# Nanobody design notebook: Hha/YmoA family regulatory protein

The target was an Hha/YmoA family nucleoid-associated regulatory protein from Pectobacterium; the binder was a nanobody. Residues are numbered sequentially along each chain shown, not by an antibody scheme.

Target sequence: MDFKEKKEMHLYRLRKCSSRDTLEKVIEVGESKYSNEDLQAFNSAADHRLAEIIMGRRYDTIPPAVWTFVR

Starting binder, the first template: QVQLVESGGGLVQPRGSLRLSCAASGFTSPIDKMSWYRQAPGKEREMVSTILWRSGETNYSDSVKGRFTISRDNAKNTVYLHMNSLKPEDTAVYYCNAVSRYDDPWGQGTQVTVSS

This is the structural model for those sequences.
Amino acid sequence: MDFKEKKEMHLYRLRKCSSRDTLEKVIEVGESKYSNEDLQAFNSAADHRLAEIIMGRRYDTIPPAVWTFVR
Amino acid sequence: QVQLVESGGGLVQPRGSLRLSCAASGFTSPIDKMSWYRQAPGKEREMVSTILWRSGETNYSDSVKGRFTISRDNAKNTVYLHMNSLKPEDTAVYYCNAVSRYDDPWGQGTQVTVSS
């Protein structure tokens, strides 16, 4: 399973989080659960989902400009 | 107390190189991203580069792509800006910014001057 496929699997699961509070709890657990390439894919999906929650919409790819609104 | 400390600025000749550092301390929430901004006299502060802390994914303004590289050292909570092929237009005060859930502090700034 390549990096993109691993990230998409993690993002699918993380999309069950609808609030930042829930997302941050799941991230904390995931950081202790995953390692190596799985952790890197999880972290990328976590950044992706954080941006989605803040912007209030889903993205296939996060536009770079969106990160200027992450606060 | 949350604090960012920049260093590495200075006077450099055109086409020269410089490395800026920004050390973060005192954060109680995870850092989400760190960024470099710059402000030249009489201009608006502008984004130079951003790195997402968890994934390490980077982004650059068009004016610096291919010349500047942002990197991180998670163990030291430090971000770097490696600046190559410097131009007089890069002259500015460079500011470090970090964003976490509850804090988004700025550093004091470090002056970069590119002149012959």
């Amino acid at each position: 399973m390549d990096f993109k496929e691993k990230k998409e699997m993690h993002l699918y699961r993380l999309r069950k989080c609808s609030s930042r509070d829930t997302l941050e709890k799941v991230i904390e657990v995931g950081e202790s659960k995953y390692s190596n390439e799985d952790l890197q894919a999880f972290n990328s999906a976590a950044d992706h989902r954080l941006a989605e929650i803040i912007m209030g919409r889903r993205y296939d790819t996060i536009p770079p400009a969106v990160w200027t609104f992450v606060r | 107390q949350v604090q960012l400390v920049e260093s590495g600025g200075g006077l450099v000749q055109p086409r020269g190189s410089l490395r800026l550092s920004c050390a973060a301390s005192g954060f109680t929430s995870p850092i989400d991203k760190m960024s470099w901004y710059r402000q030249a006299p009489g201009k608006e502060r502008e984004m130079v580069s951003t790195i997402l802390w968890r994934s390490g994914e980077t982004n650059y303004s068009d004016s610096v792509k291919g010349r500047f590289t942002i990197s991180r050292d998670n163990a030291k909570n430090t971000v770097y800006l490696h600046m190559n092929s410097l131009k007089p237009e890069d002259t500015a005060v460079y500011y470090c910014n970090a964003v976490s859930r509850y804090d988004d502090p700025w550093g004091q700034g470090t002056q970069v001057t590119v002149s012959s």

All structures and binding outcomes below were computed; none was measured.

## Step 1: K33L and R101S

Mutant K33L + R101S; the predicted target binding diminished. The template stayed as it was.

In the template, the K33 side chain (CDR1) hydrogen-bonded to the backbone of target W67. R101 (CDR3) formed salt bridges with target D21 and E24, although it also lay close to the like-charged target R20. In the variant the binder sat differently: L33 packed against target A65, and S101 hydrogen-bonded to target R57. A likely reason is that neither new side chain carries a charge, so the acidic pair lost its partner. The two edits were not separated.

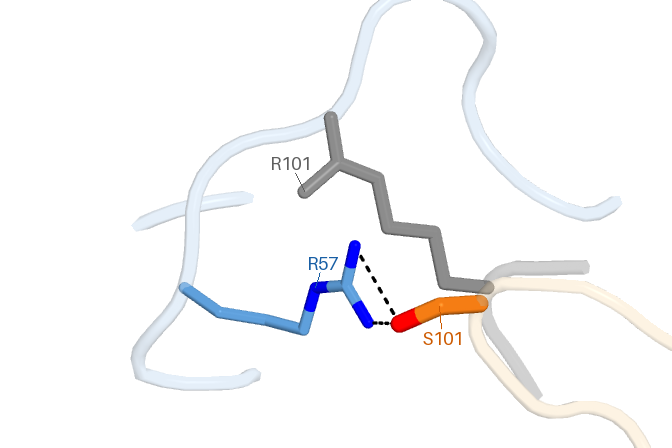
Close-up of R101S with the old binder laid onto the new pose: old side chain gray, new one orange, target R57 blue. In every panel, a dashed line is a polar contact in that particular model; the text follows the consensus of the predictions, so the two can differ.

## Step 2: N59L and R101Y

According to the prediction, the N59L + R101Y variant bound the target far worse than the running best. The template was kept.

N59, in CDR2, had packed on target P64, while R101 held target D21 and E24. The modelled complex was too uncertain to show what L59 and Y101 touched instead. Tyrosine is large and can hydrogen-bond, but it has no positive charge to offer two acids, which may have contributed. Leucine's share of the loss is unknown.

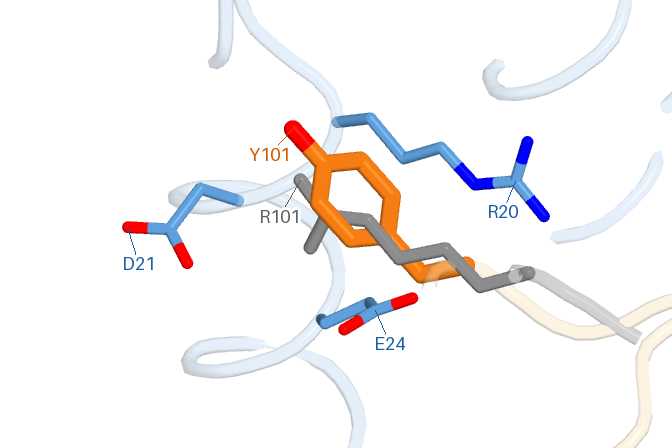
Close-up of R101Y with target R20, D21 and E24.

## Step 3: E57D and R101E

E57D + R101E on the target: probable impairment, and a large one. The template did not change.

The E57 side chain (CDR2) had hydrogen-bonded to target S44. Aspartate keeps the acid but is shorter. R101E was the more drastic edit, replacing a positive charge with a negative one beside target D21 and E24. Repulsion there probably hurt, even with target R20 nearby as a possible partner. No dependable arrangement emerged for the variant, so its own contacts remain unknown.

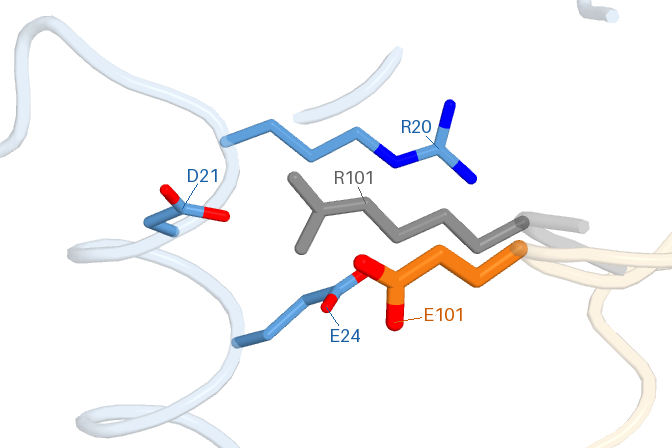
Close-up of R101E, with the variant laid onto the earlier design's pose and target R20, D21 and E24 drawn.

## Step 4: R54F and N97R

Under R54F and N97R, predicted binding to the target was far worse. The template carried on unchanged.

R54 (CDR2) had done several jobs: it packed on target I27 and N43, its backbone hydrogen-bonded to N43, and its side chain formed a salt bridge with target D47. Phenylalanine could still pack but could not pair with that acid, a plausible cost. N97 (CDR3) had no steady target contact, so the template's contacts gave no clear verdict on N97R. The variant's placement was unreliable.

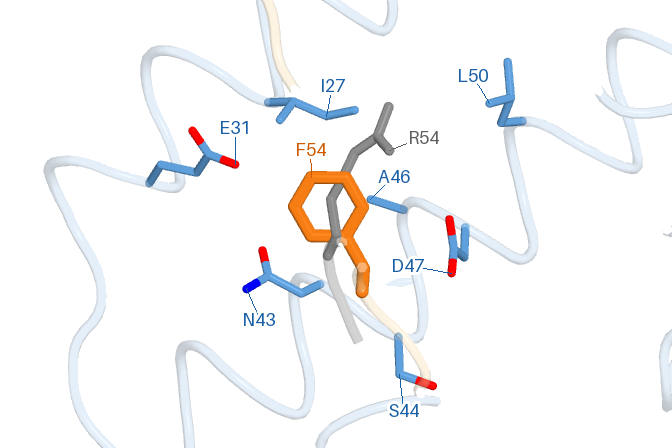
Close-up of R54F with target I27, E31, N43, S44, A46, D47 and L50.

## Step 5: K33W and R101Y

Mutant K33W + R101Y; the predicted target binding was greatly diminished. The template remained in place.

K33W put a bulky aromatic side chain where lysine had reached the backbone of target W67. R101Y again removed the positive charge facing target D21 and E24, a likely handicap as in step 2. With no trustworthy pose, it could not be seen whether W33 found any aromatic or greasy surface to pack against, and the result does not condemn tryptophan by itself.

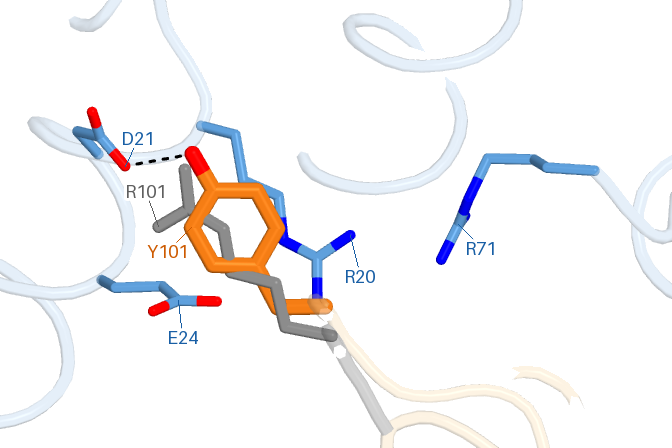
Close-up of R101Y with target R20, D21, E24 and R71.

## Step 6: S55G and R101S

According to the prediction, the S55G + R101S variant bound the target far worse than the running best. Neither edit was carried forward.

S55 (CDR2) had packed on target S44 and hydrogen-bonded to target D47 through both its side chain and its backbone. Glycine has no side chain to supply the first of those bonds. R101S removed the charge that had paired with target D21 and E24, which probably mattered too. The interface could not be modelled with confidence, leaving the two effects entangled.

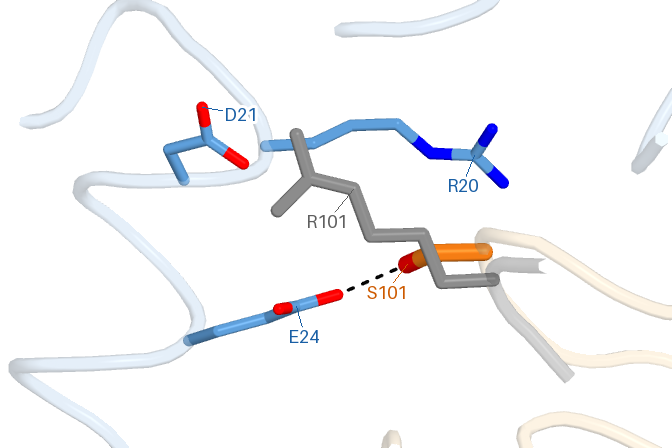
Close-up of R101S with target R20, D21 and E24.

## Step 7: L52Y and E57H

L52Y + E57H on the target: probable impairment, again large. The template stood.

L52 (CDR2) had packed on target D47 and W67, and the E57 side chain had hydrogen-bonded to target S44. Tyrosine is bulkier than leucine and brings a polar hydroxyl, so it may not have fitted the space leucine filled. Histidine replaced an acid with a ring that can still hydrogen-bond. The prediction gave no clear position for either, so the blame cannot be divided.

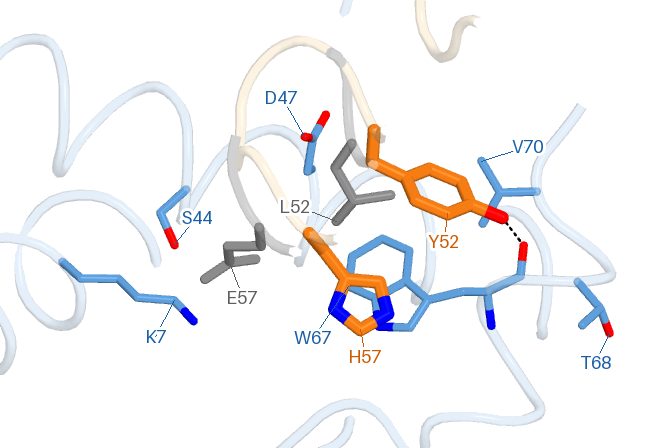
Close-up of L52Y and E57H with target K7, S44, D47, W67, T68 and V70.

## Step 8: D32Q and R54K

Under D32Q and R54K, predicted binding to the target was far worse. The template was retained.

D32 (CDR1) had formed a salt bridge with target R20 and packed on target L50. Glutamine is polar but uncharged, so that salt bridge was no longer possible, a probable loss. R54K was gentler on paper: lysine keeps the positive charge that had faced target D47, though in a differently shaped side chain. No settled pose showed whether K54 kept any of R54's contacts.

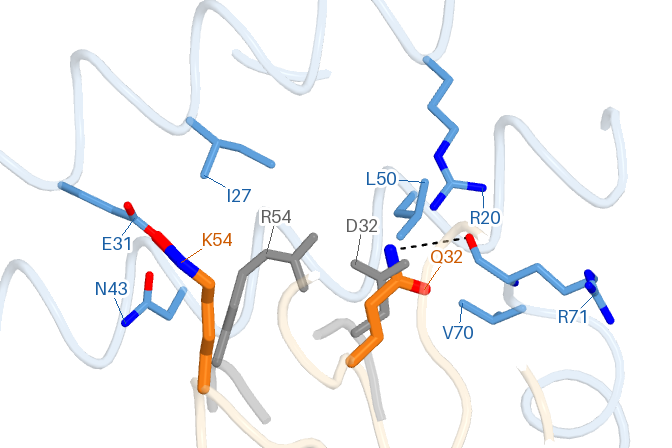
Close-up of R54K and D32Q with target R20, I27, E31, N43, L50, V70 and R71.

## Step 9: D32E and S55W

Mutant D32E + S55W; the predicted target binding was greatly diminished. The template was unaltered.

Glutamate kept the negative charge that D32 had offered target R20, but on a longer side chain. S55W was a much larger change: a small residue that packed on target S44 and hydrogen-bonded to target D47 became a bulky aromatic. Crowding at position 55 is a reasonable suspicion, not a demonstrated cause, because the model could not place the variant convincingly.

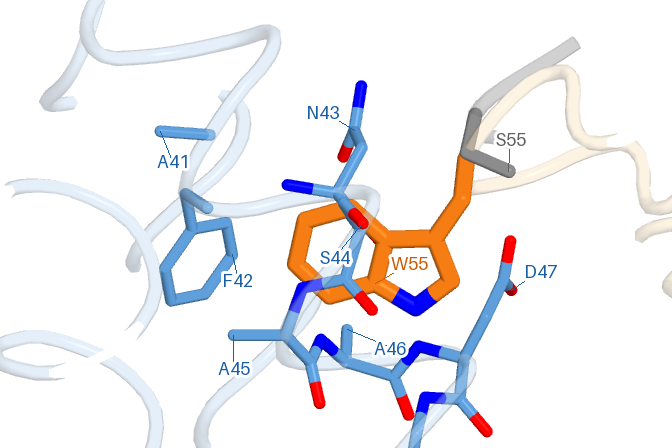
Close-up of S55W, with the variant laid onto the earlier design's pose and target A41, F42, N43, S44, A45, A46, D47 and H48 drawn.

## Step 10: K33Y and S55G

According to the prediction, the K33Y + S55G variant bound the target better than the running best. Both edits were carried forward in a new template.

The Y33 side chain kept lysine's hydrogen bond to the backbone of target W67, added one to the backbone of V70, and packed on both residues. G55 lost the serine side chain's bond to target D47 and its packing on S44, but kept the backbone hydrogen bond to D47. Tyrosine's mix of aromatic surface and hydroxyl probably suited this patch. The edits were not tested apart.

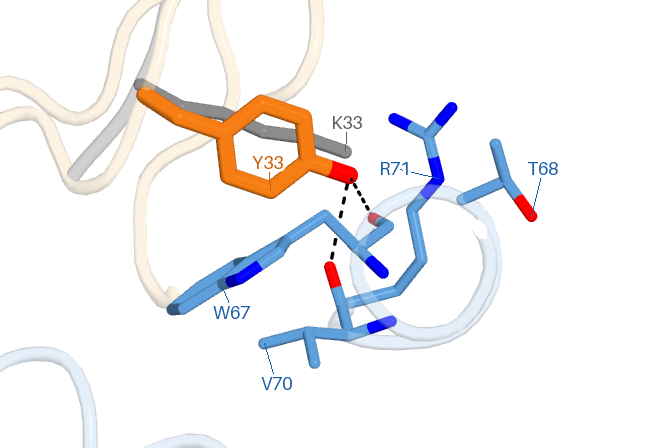
Close-up of K33Y with target W67, T68, V70 and R71.

## Step 11: G55S and R101Q

G55S + R101Q on the target: probable impairment, and a large one. The template kept Y33, G55 and R101.

G55S restored the original serine, now alongside Y33. In a shifted pose, S55 had no lasting target contact, whereas G55 had hydrogen-bonded to target D47 through its backbone. Q101 packed on target R57 instead of pairing with D21 and E24. Glutamine is polar but uncharged, so it could not replace arginine's salt bridges, a likely part of the loss.

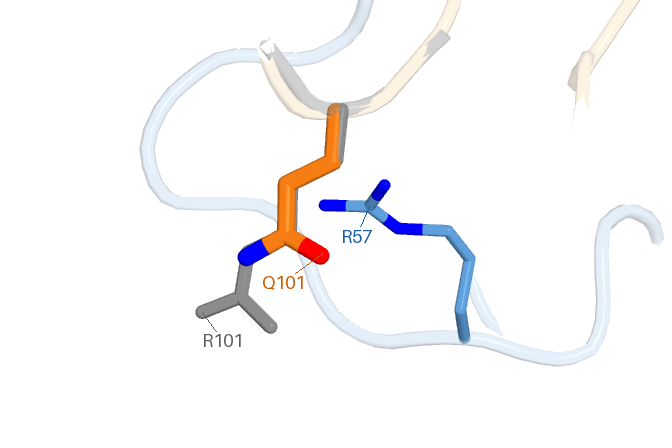
Close-up of R101Q, with the old binder laid onto the new pose and target R57 drawn.

## Step 12: V99I and R101K

Under V99I and R101K, predicted binding to the target was far worse. The template was left alone.

V99 (CDR3) had packed on target R71; isoleucine is similarly greasy but slightly larger. Lysine kept the positive charge opposite target D21 and E24. Both edits were therefore conservative, and the old contacts do not explain so large a drop. Charge at position 101 may not be sufficient without arginine's shape, but V99I could also have contributed. The new interface was unresolved.

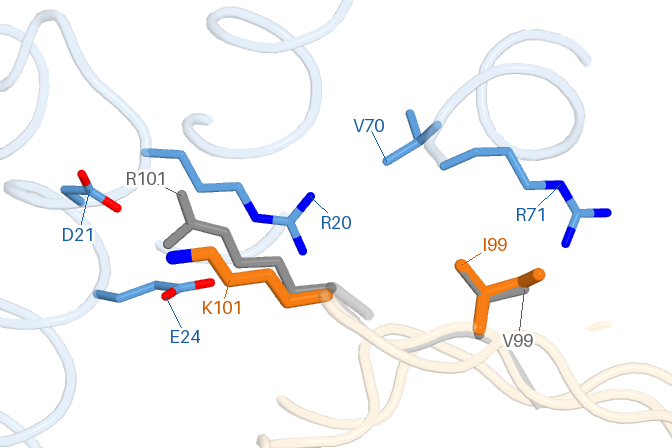
Close-up of R101K and V99I, with the variant laid onto the earlier design's pose and target R20, D21, E24, V70 and R71 drawn.

## Step 13: R54S and R101H

Mutant R54S + R101H; the predicted target binding was greatly diminished. The template persisted.

In the current template R54 packed on target I27 and N43 and formed a salt bridge with D47. Serine is too short to cover the same surface and has no charge for that acid. Histidine at 101 is smaller than arginine and often uncharged, making it a weaker partner for target D21 and E24. Either change could have hurt; no firm pose separated them.

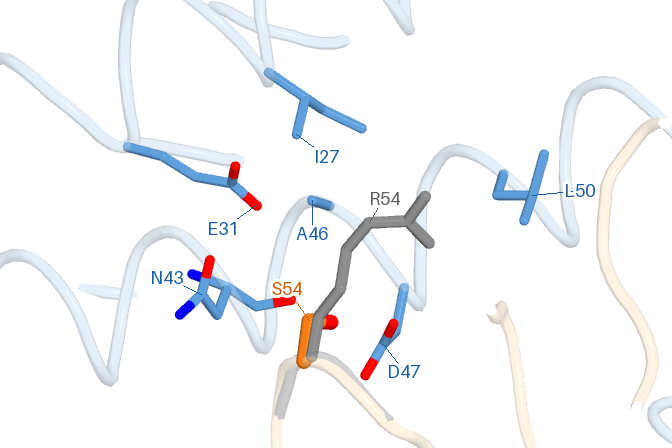
Close-up of R54S, with the variant laid onto the earlier design's pose and target I27, E31, N43, A46, D47 and L50 drawn.

## Step 14: R54Y and N97D

According to the prediction, the R54Y + N97D variant bound the target far worse than the running best. The template held.

Tyrosine could offer packing and a hydroxyl, but not the positive charge R54 had presented to target D47, a plausible weakness. N97 now hydrogen-bonded to target R71. Aspartate there would bring a negative charge near a positive one, which sounds favorable, yet the pair still failed in the prediction. The variant's actual contacts were indeterminate.

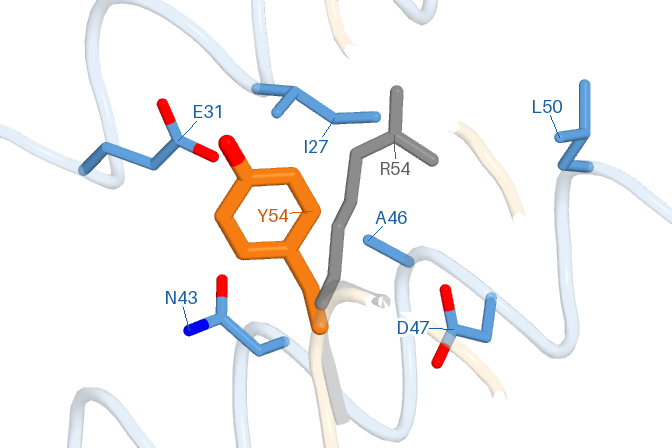
Close-up of R54Y, with the variant laid onto the earlier design's pose and target I27, E31, N43, A46, D47 and L50 drawn.

## Step 15: L52T and V99L

L52T + V99L on the target: probable impairment, once more large. The template was unchanged.

L52 had packed on target D47 and W67. Threonine is smaller and more polar, so it probably covered less of the tryptophan. V99L kept a greasy side chain near target R71 but made it larger. The prediction offered no dependable view of either replacement, and the edits' separate effects stayed unknown.

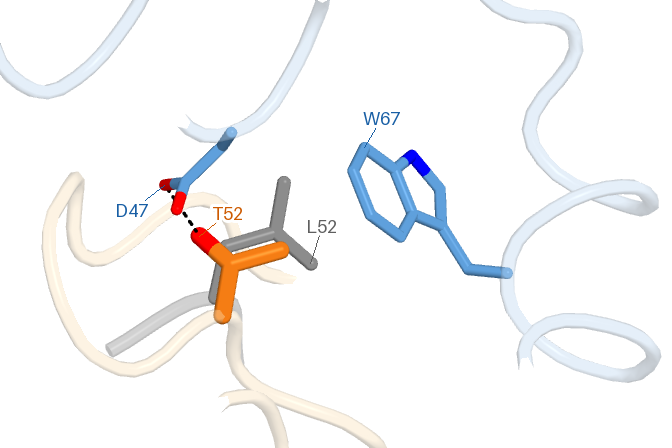
Close-up of L52T with target D47 and W67.

## Step 16: N59M and N97I

Under N59M and N97I, predicted binding to the target was far better. Both edits entered the template.

N59 had packed on target P64; M59 packed on both P64 and W67. Methionine's longer, greasier side chain probably suited this surface. I97 made only marginal contact with target R71, giving up N97's hydrogen bond. The visible gain was therefore at position 59, but the edits came together, and a benefit from I97 cannot be excluded.

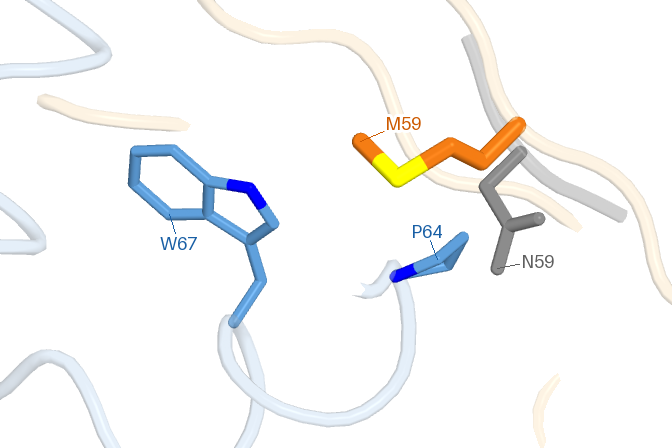
Close-up of N59M with target P64 and W67.

## Final design

The best design overall was the step 16 variant, carrying K33Y, S55G, N59M and N97I. It was predicted to bind far better than the starting binder.

Final binder sequence: QVQLVESGGGLVQPRGSLRLSCAASGFTSPIDYMSWYRQAPGKEREMVSTILWRGGETMYSDSVKGRFTISRDNAKNTVYLHMNSLKPEDTAVYYCIAVSRYDDPWGQGTQVTVSS

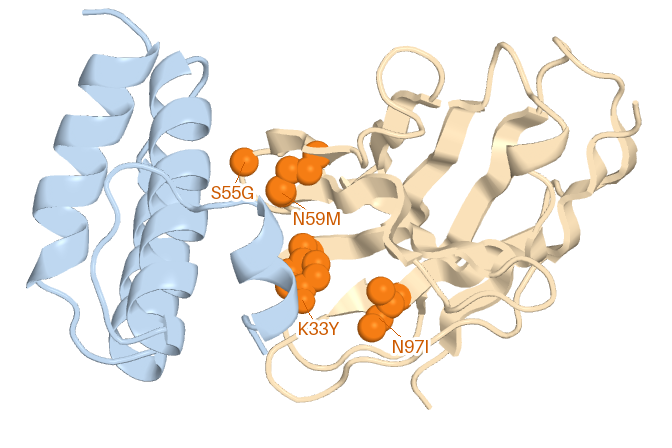
The whole final complex, with the target pale blue, the binder pale orange, and the side chains that differ from the start shown as orange spheres.

## What this target wants from a binder

The predictions favor a greasy and aromatic patch against target P64, W67 and V70, flanked by charged contacts. Y33 supplies aromatic packing and side-chain hydrogen bonds, L52 packs on W67 and D47, and M59 covers P64 and W67. Leucine and tryptophan at 33, tyrosine and threonine at 52, and leucine at 59 all appeared in losing pairs, so greasiness or size alone is no guarantee.

Around that patch, the predictions favor keeping D32 for target R20 and L50, R101 for D21 and E24, and D104 for R71. Every replacement tried at 101 lost, including lysine, though always with a second edit. R54 is also best kept: in the final model it packs on I27 and N43 and its backbone hydrogen-bonds to N43, although its salt bridge with D47 is no longer seen.

At 55, glycine appeared in both a losing and a winning pair; its backbone bond to D47 suits the final design, while bulky tryptophan is a doubtful choice. V99 is a sound default against R71, since isoleucine and leucine came only with losses. The evidence on E57 is thinner: both replacements lost in pairs, yet it has no listed contact in the final model. At 97, isoleucine was compatible with the best result, but its own value is unproven.